Designing a nanobody against a diatom TPR domain protein

A methionine sits in a loop just past the end of a helix in the target, an IFT80/172/WDR35 TPR domain-containing protein from Leptocylindrus danicus. The starting nanobody gathers several side chains around it. All structures and binding effects here are computed rather than measured, and may be mistaken.

Target sequence: MLYKKCDPEQAISILLQAKPPLIYRAIKVNIRLHRWEKALELAVKSAKSAKESFICVVLWYRQKFLDAQMKTIAEDDSRNFRTYFEKFPSIDEQHVRLLRENARVQENR

Starting nanobody: QVQLQESGGGLVQAGGSLRLSCAASGNTSNIYIMGWYRQAPGKEREFVASITRDGNTNYADSVKGRFTISRDNAKNTVYLQMNSLKPEDTAVYYCAVLARRGNSIFYVRRYWGQGTQVTVSS

Here is the predicted structure of the unmutated complex.
């Protein structure tokens, strides 16, 4: 009968303690909860290259979220995101899809 | 620069219908999201509905099931079909579009129309 409720931090801790760590899944937990700064923090800590990193995935999902409500970056005064969006002046959906697919394959092994 | 022209507002009885239109002109090639906001007297402007170039829609909870957004990409025109209107829907309705700035998906500019009055009498 007993199951444990996981708050988001406990769920993330479990994913990061896996061997190997399930970093993409931990980032996705924060994305699903619209916790954009925490998602970005994890992505930055795991980054090897800006072009091929989870930073692009976080930026893309956040932009889709803002777009749905017709909001602009100027209305969201998050300085952390402004630092990174100039590095990715053109990210298309196919590029993000490839990054997501690669991460899922690696973490499902 | 993008210019927006709304039409279709007016006075209608509760339970009735109206169809709003908004045509975009000027530098329209970078428009990728079109939508509607509304502002009732004494209230903040609130989101109503949006539609992407690919036809993906989003609605405020207060209008789901009663309002339908659509667009004609060839004419750069967005429509809002408003059914089962209530007095609470009384507001100035503003067309809005998001246009990309240059090649960046993160830098967007929002343009507003002048607004069209919708009044729903009980």
């Amino acid at each position: 009968m007993l199951y444990k409720k996981c708050d988001p931090e406990q769920a993330i801790s479990i994913l990061l303690q896996a061997k190997p760590p399930l970093i993409y899944r931990a980032i996705k937990v924060n994305i699903r909860l619209h916790r954009w700064e925490k998602a970005l923090e994890l992505a930055v800590k795991s980054a090897k290259s800006a072009k091929e990193s989870f930073i692009c995935v976080v930026l893309w999902y956040r932009q889709k979220f803002l777009d749905a409500q017709m909001k602009t970056i100027a209305e969201d005064d998050s300085r952390n995101f402004r630092t990174y969006f100039e590095k990715f002046p053109s990210i298309d959906e196919q590029h993000v899809r490839l990054l997501r697919e690669n991460a899922r394959v690696q973490e499902n092994r | 620069q993008v210019q927006l022209q709304e039409s279709g507002g007016g006075l209608v009885q509760a339970g009735g219908s109206l169809r709003l239109s908004c045509a975009a002109s000027g530098n329209t090639s970078n428009i990728y999201i079109m939508g509607w906001y509304r502002q009732a007297p004494g209230k903040e402007r609130e989101f109503v509905a949006s539609i992407t170039r690919d036809g993906n829609t989003n609605y405020a909870d207060s209008v789901k099931g009663r309002f339908t957004i659509s667009r004609d990409n060839a004419k750069n025109t967005v429509y809002l079909q408003m059914n089962s209107l209530k007095p609470e829907d009384t507001a100035v309705y503003y067309c809005a579009v998001l246009a990309r700035r240059g090649n960046s998906i993160f830098y967007v500019r929002r343009y507003w129309g002048q607004g069209t009055q919708v009044t729903v009498s009980s």

Residues are numbered sequentially along each chain, without an antibody scheme. The methionine is target M70, and binder I33, Y37, F47, S50, A96 and L98 surround it. In CDR3, binder F106 lies against target L59, Q63, F85, F88 and I91, while binder R110 pairs with target E75. Each variant is built on the incumbent, the best design so far, and compared with it. All mutations are in the binder.

Y107F, in CDR3, is predicted to leave binding about the same. The tyrosine only grazes target F85 and E86, and the phenylalanine rests on target P89. The hydroxyl seems to matter little in this design, and the incumbent stays.

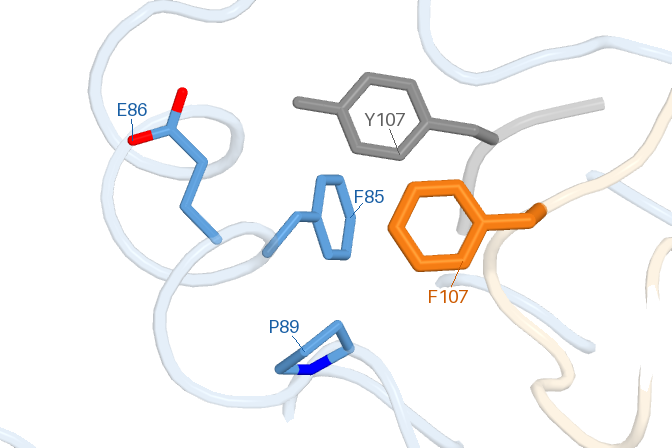
Y107F near target F85, E86 and P89, with the old side chain gray, the new one orange and target residues blue. Only one of the repeated predictions is pictured each time, with dashes for its possible hydrogen bonds; some don't hold up in repeat predictions, and the text doesn't count them.

N103G, also in CDR3, makes no real difference to predicted binding. The asparagine brushes target S90 and the glycine has no lasting contact, so there is apparently little to lose. N103 stays.

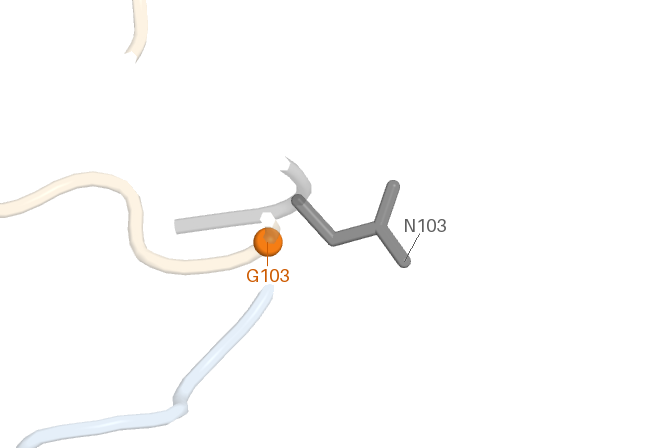
N103G, with the old binder overlaid on the new pose and no target residue near enough to draw.

G35R, in CDR1, is predicted to diminish binding. The glycine lies just within reach of target M70, and with arginine the complex cannot be modelled reliably. A long, charged side chain probably crowds the space the methionine uses. The glycine is kept.

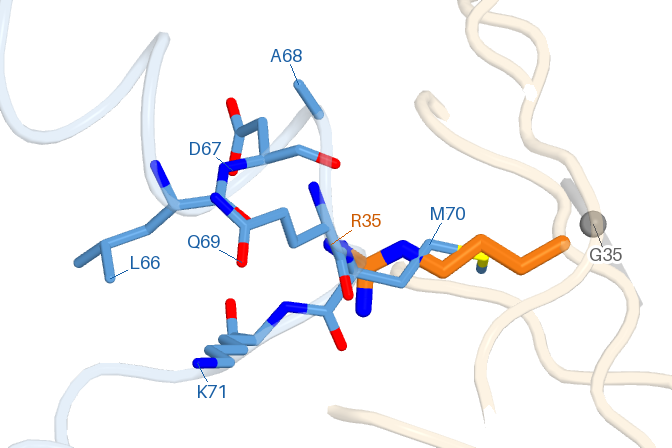
G35R overlaid on the earlier pose, beside target L66 through K71.

I33W, nearby in CDR1, is also expected to diminish binding. The isoleucine lies against target D67 and M70, whereas the tryptophan variant finds no dependable pose. Its broad, rigid ring may not fit here, and it is dropped.

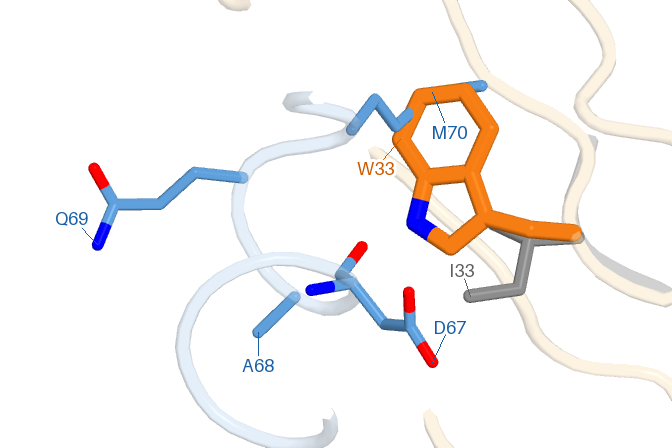
I33W overlaid on the earlier pose, beside target D67, A68, Q69 and M70.

With N103T, predicted binding holds steady. A glancing contact with target S90 gives way to one with target I91. Asparagine, glycine and threonine all fare alike, which suggests a peripheral position, and the incumbent stands.

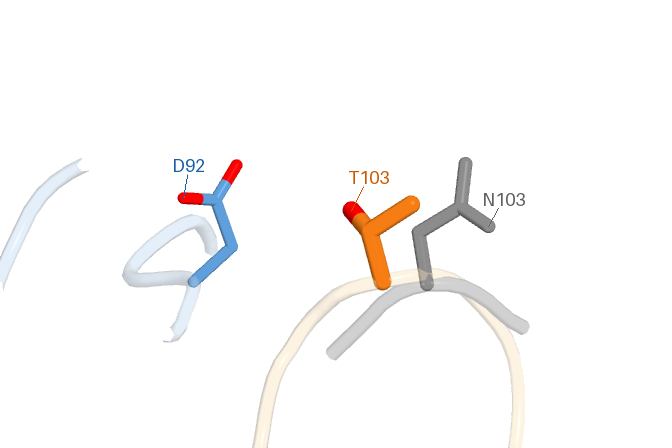
N103T near target D92, with the old binder overlaid on the new pose.

I33A is predicted to boost binding. Alanine only skims target D67 and M70, where isoleucine pressed against them, but the surroundings rearrange. Binder T52 now meets target A68, binder D54 forms a salt bridge with target K64, and binder I105 reaches target Q63. Meanwhile binder Y32 loses its hydrogen bond and packing with target D67, and binder Y37 its hydrogen bond to the target Q69 backbone.

Taken with the tryptophan result, this suggests that a small residue at 33 lets the nanobody settle more comfortably, even at the price of some contacts. I33A becomes the incumbent.

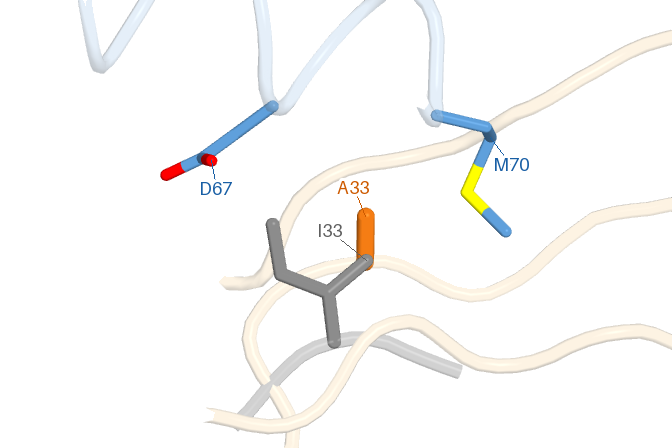
I33A beside target D67 and M70.

Y32I/I105F/F106Y, spanning CDR1 and CDR3, is predicted to boost binding. Binder I32 rests against target D67, which the tyrosine had been only brushing. Binder F105 covers target W60, Q63 and I91, as the isoleucine did, but with an aromatic face.

At binder position 106, phenylalanine lay against target L59, Q63 and F85. Tyrosine lies against target F85, F88 and P89, hydrogen bonds to the target F88 backbone, and uses its own backbone to bond with target Q63. A ring bearing a hydroxyl plausibly suits a nonpolar patch with accessible backbone. Binder R100 also gains a salt bridge to target D67. No mutation can be credited alone, and all three pass into the new incumbent.

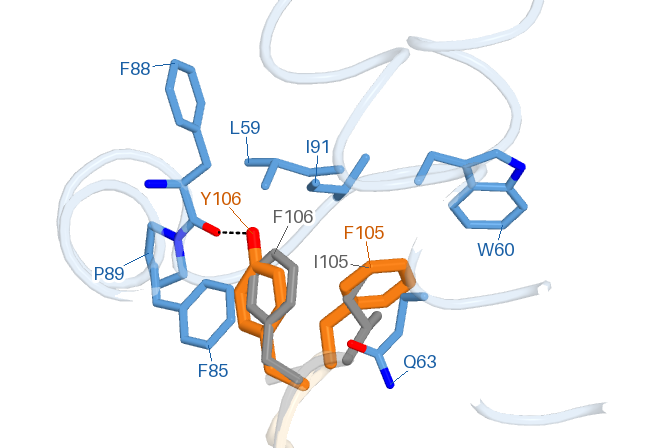
F106Y and I105F among target L59, W60, Q63, F85, F88, P89 and I91.

R100K, in CDR3, leaves predicted binding essentially unchanged. Lysine preserves the salt bridge to target D67, so either long, positive side chain seems to serve. The incumbent keeps arginine.

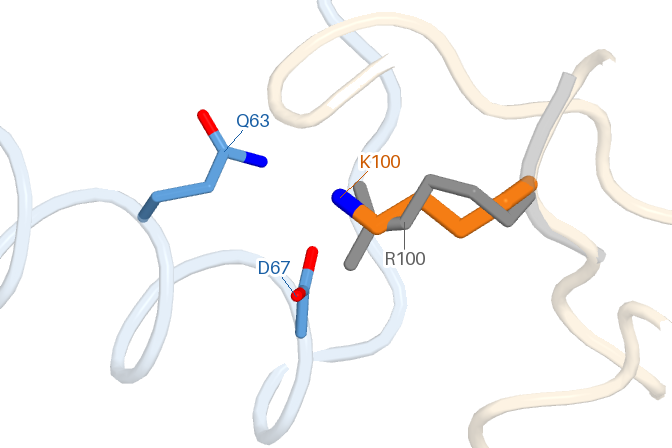
R100K beside target Q63 and D67.

T52W/V97L/R110K is predicted to diminish binding sharply. In the incumbent, T52 in CDR2 sits against target A68, V97 in CDR3 grazes target M70, and R110 bonds to the target M70 backbone while pairing with target E75. The variant has no reliable pose, so the damage cannot be traced to a particular contact. It is set aside.

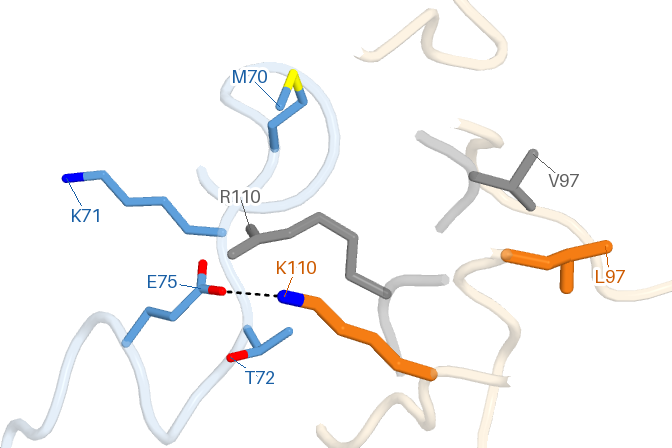
R110K and V97L near target M70, K71, T72 and E75.

T52W alone is likewise predicted to diminish binding greatly, and is not kept. Replacing the compact threonine beside target A68 leaves no trustworthy pose, probably because tryptophan needs more room than the helix allows. This mutation could account for the preceding loss, leaving the effects of V97L and R110K unknown.

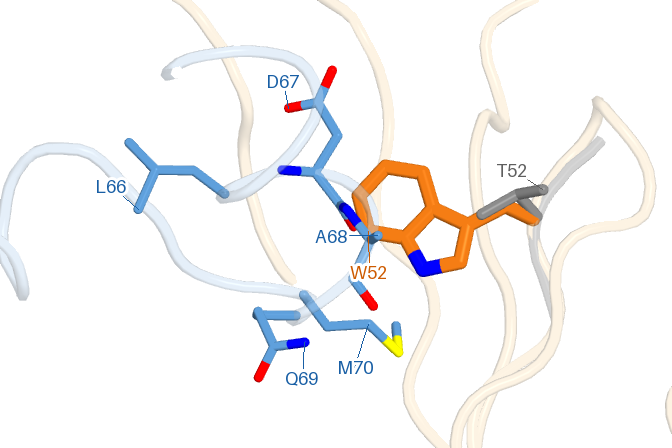
T52W overlaid on the earlier pose, beside target L66 through M70.

For R100Y/F105L/Y106F, binding is predicted to diminish steeply. The mutations remove the charge facing target D67, the ring over target W60, Q63 and I91, and the hydroxyl near the target F88 backbone. Any of these might matter, but no convincing complex emerges to tell them apart. The incumbent remains.

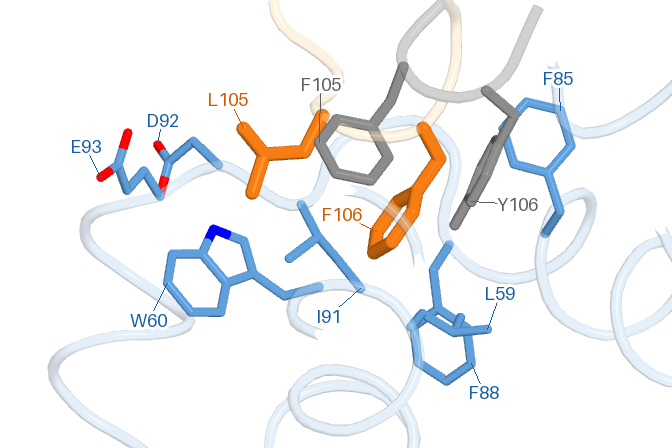
Y106F and F105L near target L59, W60, F85, F88, I91, D92 and E93.

R100Y by itself is predicted to diminish binding heavily. Tyrosine cannot reproduce the salt bridge to target D67, and the pose becomes unreliable. Since lysine is tolerated, lost charge or an awkwardly rigid ring is the likely cause. R100 stays, and the preceding variant cannot be read as a verdict on F105L or Y106F.

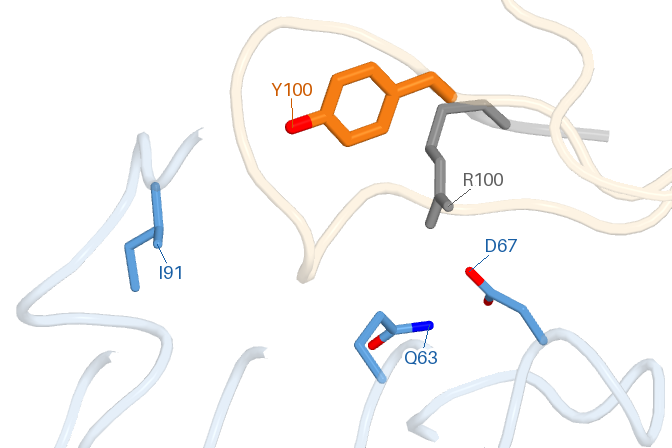
R100Y near target Q63, D67 and I91.

R110Y, toward the end of CDR3, is expected to diminish binding. Arginine both bonds to the target M70 backbone and forms a salt bridge with target E75. Tyrosine offers a hydrogen bond to the target K71 backbone instead, which apparently does not make up for them. Arginine is retained.

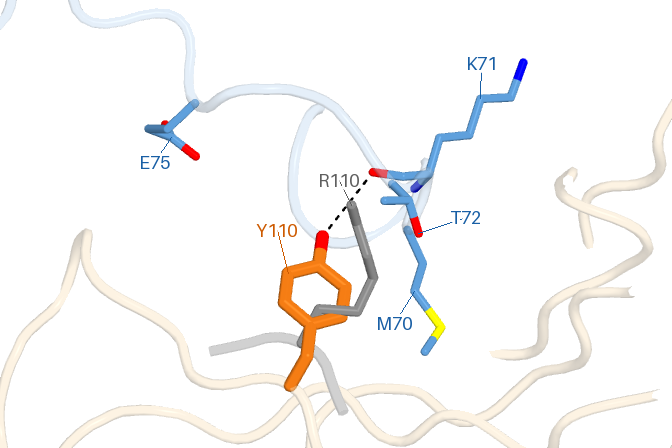
R110Y beside target M70, K71, T72 and E75.

F105Y is predicted to diminish binding. The ring leaves target W60, stays on Q63 and I91, and spreads over target F85, F88, P89 and S90. Binder N103 also gains a hydrogen bond between its backbone and that of target I91. However, binder Y106 loses its packing on target F88 and P89 and its bond to the F88 backbone. The new tyrosine seems to displace its neighbor, so a wider footprint for one residue need not help the whole. F105 stays.

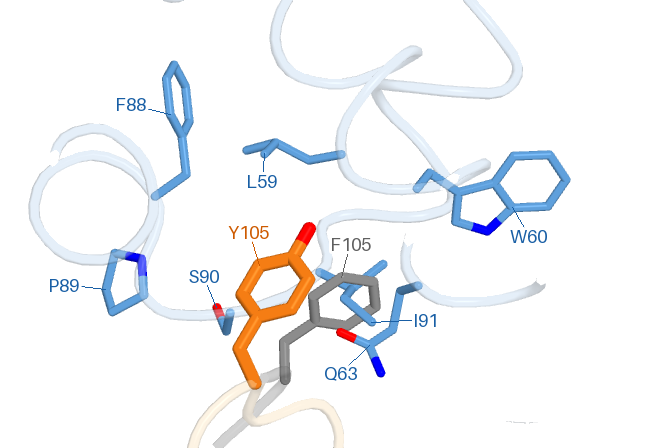
F105Y among target L59, W60, Q63, F88, P89, S90 and I91.

M34I/G35Y/Y107F is predicted to diminish binding severely and is discarded. In the incumbent, binder M34 and G35 lightly touch target M70, and Y107 now rests on target I73. The variant cannot be placed with confidence. Bulk at 35 is a reasonable suspect, given G35R, but none of these mutations is tested alone on this incumbent.

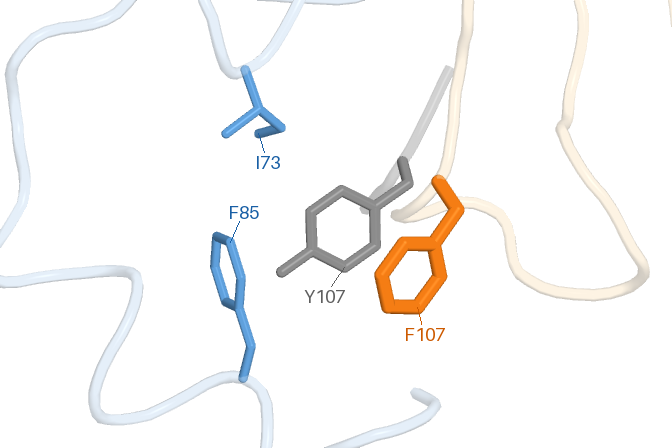
Y107F overlaid on the earlier pose, beside target I73 and F85.

T52Y is predicted to diminish binding by a wide margin. As with tryptophan, exchanging the threonine against target A68 for a ring leaves no credible pose. Both results point to limited space between CDR2 and the helix, and T52 remains.

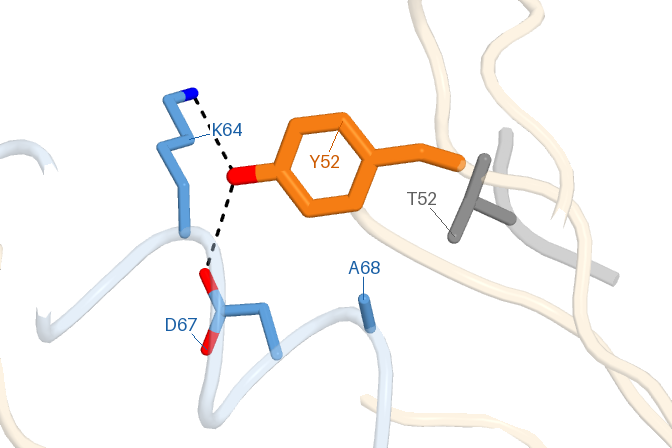
T52Y near target K64, D67 and A68.

L98K/R100H/Y106W, all in CDR3, is predicted to diminish binding markedly. Binder K98 keeps the leucine's packing on target D67 and M70, and adds a salt bridge to D67 and hydrogen bonds to the target L66 and K71 backbones. Binder H100 loses the arginine's salt bridge and makes no stable contact.

Binder W106 still bonds to the target F88 backbone and lies on target F85, but trades packing on F88 and P89 for L59, Q63 and I91, and loses its backbone bond to Q63. Binder F105 slips from target W60 and Q63 toward S90. Disturbing this aromatic pair or burying the lysine may be costly, though the contacts do not settle the cause. The incumbent holds.

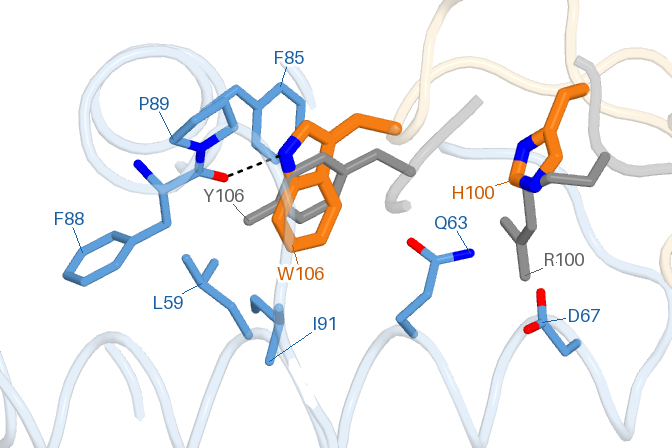
Y106W and R100H near target L59, Q63, D67, F85, F88, P89 and I91.

V108R, in CDR3, is predicted to boost binding. Valine rests on target T72, while the longer arginine lies along target Q63 and forms a salt bridge with target D67. Binder R100 gives up its own bridge to that aspartate, and binder F105 gains contact with target S90. Position 108 may be the better place from which to supply the charge, since the side chain also packs against the helix. V108R joins the incumbent.

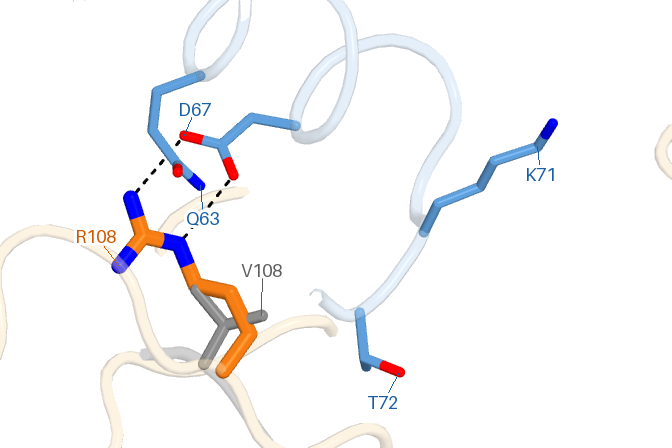
V108R near target Q63, D67, K71 and T72.

T57A, in CDR2, has no appreciable effect on predicted binding. Neither threonine nor alanine makes steady contact with the target, which probably explains the indifference. T57 is kept.

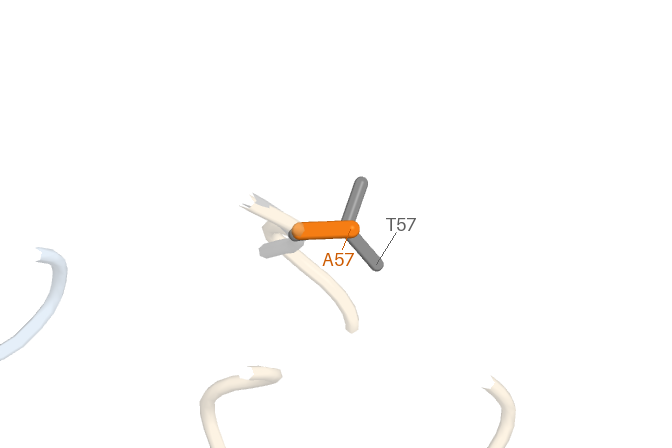
T57A, with no target residue near enough to draw.

The best design overall carries Y32I/I33A/I105F/F106Y/V108R. It is predicted to bind far better than the starting nanobody, although confidence in its modelled interface is only moderate.

Final nanobody: QVQLQESGGGLVQAGGSLRLSCAASGNTSNIIAMGWYRQAPGKEREFVASITRDGNTNYADSVKGRFTISRDNAKNTVYLQMNSLKPEDTAVYYCAVLARRGNSFYYRRRYWGQGTQVTVSS

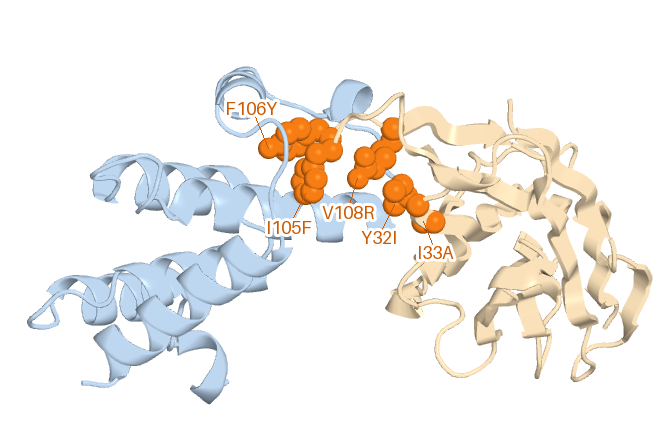
The final complex, with the target pale blue, the binder pale orange and side chains that differ from the start shown as orange spheres.

The predictions favor a binder that encloses target M70 without crowding it. Binder Y37, S50 and L98 supply the packing, and S50 also bonds to the target A68 backbone. Nearby, small residues do best: alanine at binder position 33, glycine at 35 and threonine at 52. Large side chains at these positions are the ones to avoid.

The target's acidic residues favor long, positive partners. Binder R108 pairs with target D67, which binder I32 and L98 also pack against, and binder R110 links target E75 with the M70 backbone. Tyrosine is a poor replacement for arginine at 100 or 110.

The target's nonpolar patch favors the CDR3 aromatics: binder F105 against target Q63, S90 and I91, binder Y106 against target F85, F88 and P89, and binder Y107 against target I73 and F85. The predictions prefer phenylalanine to tyrosine at 105, apparently leaving Y106 free to bond to the target F88 backbone, while the substitutions tried at binder positions 57 and 103 offer little either way.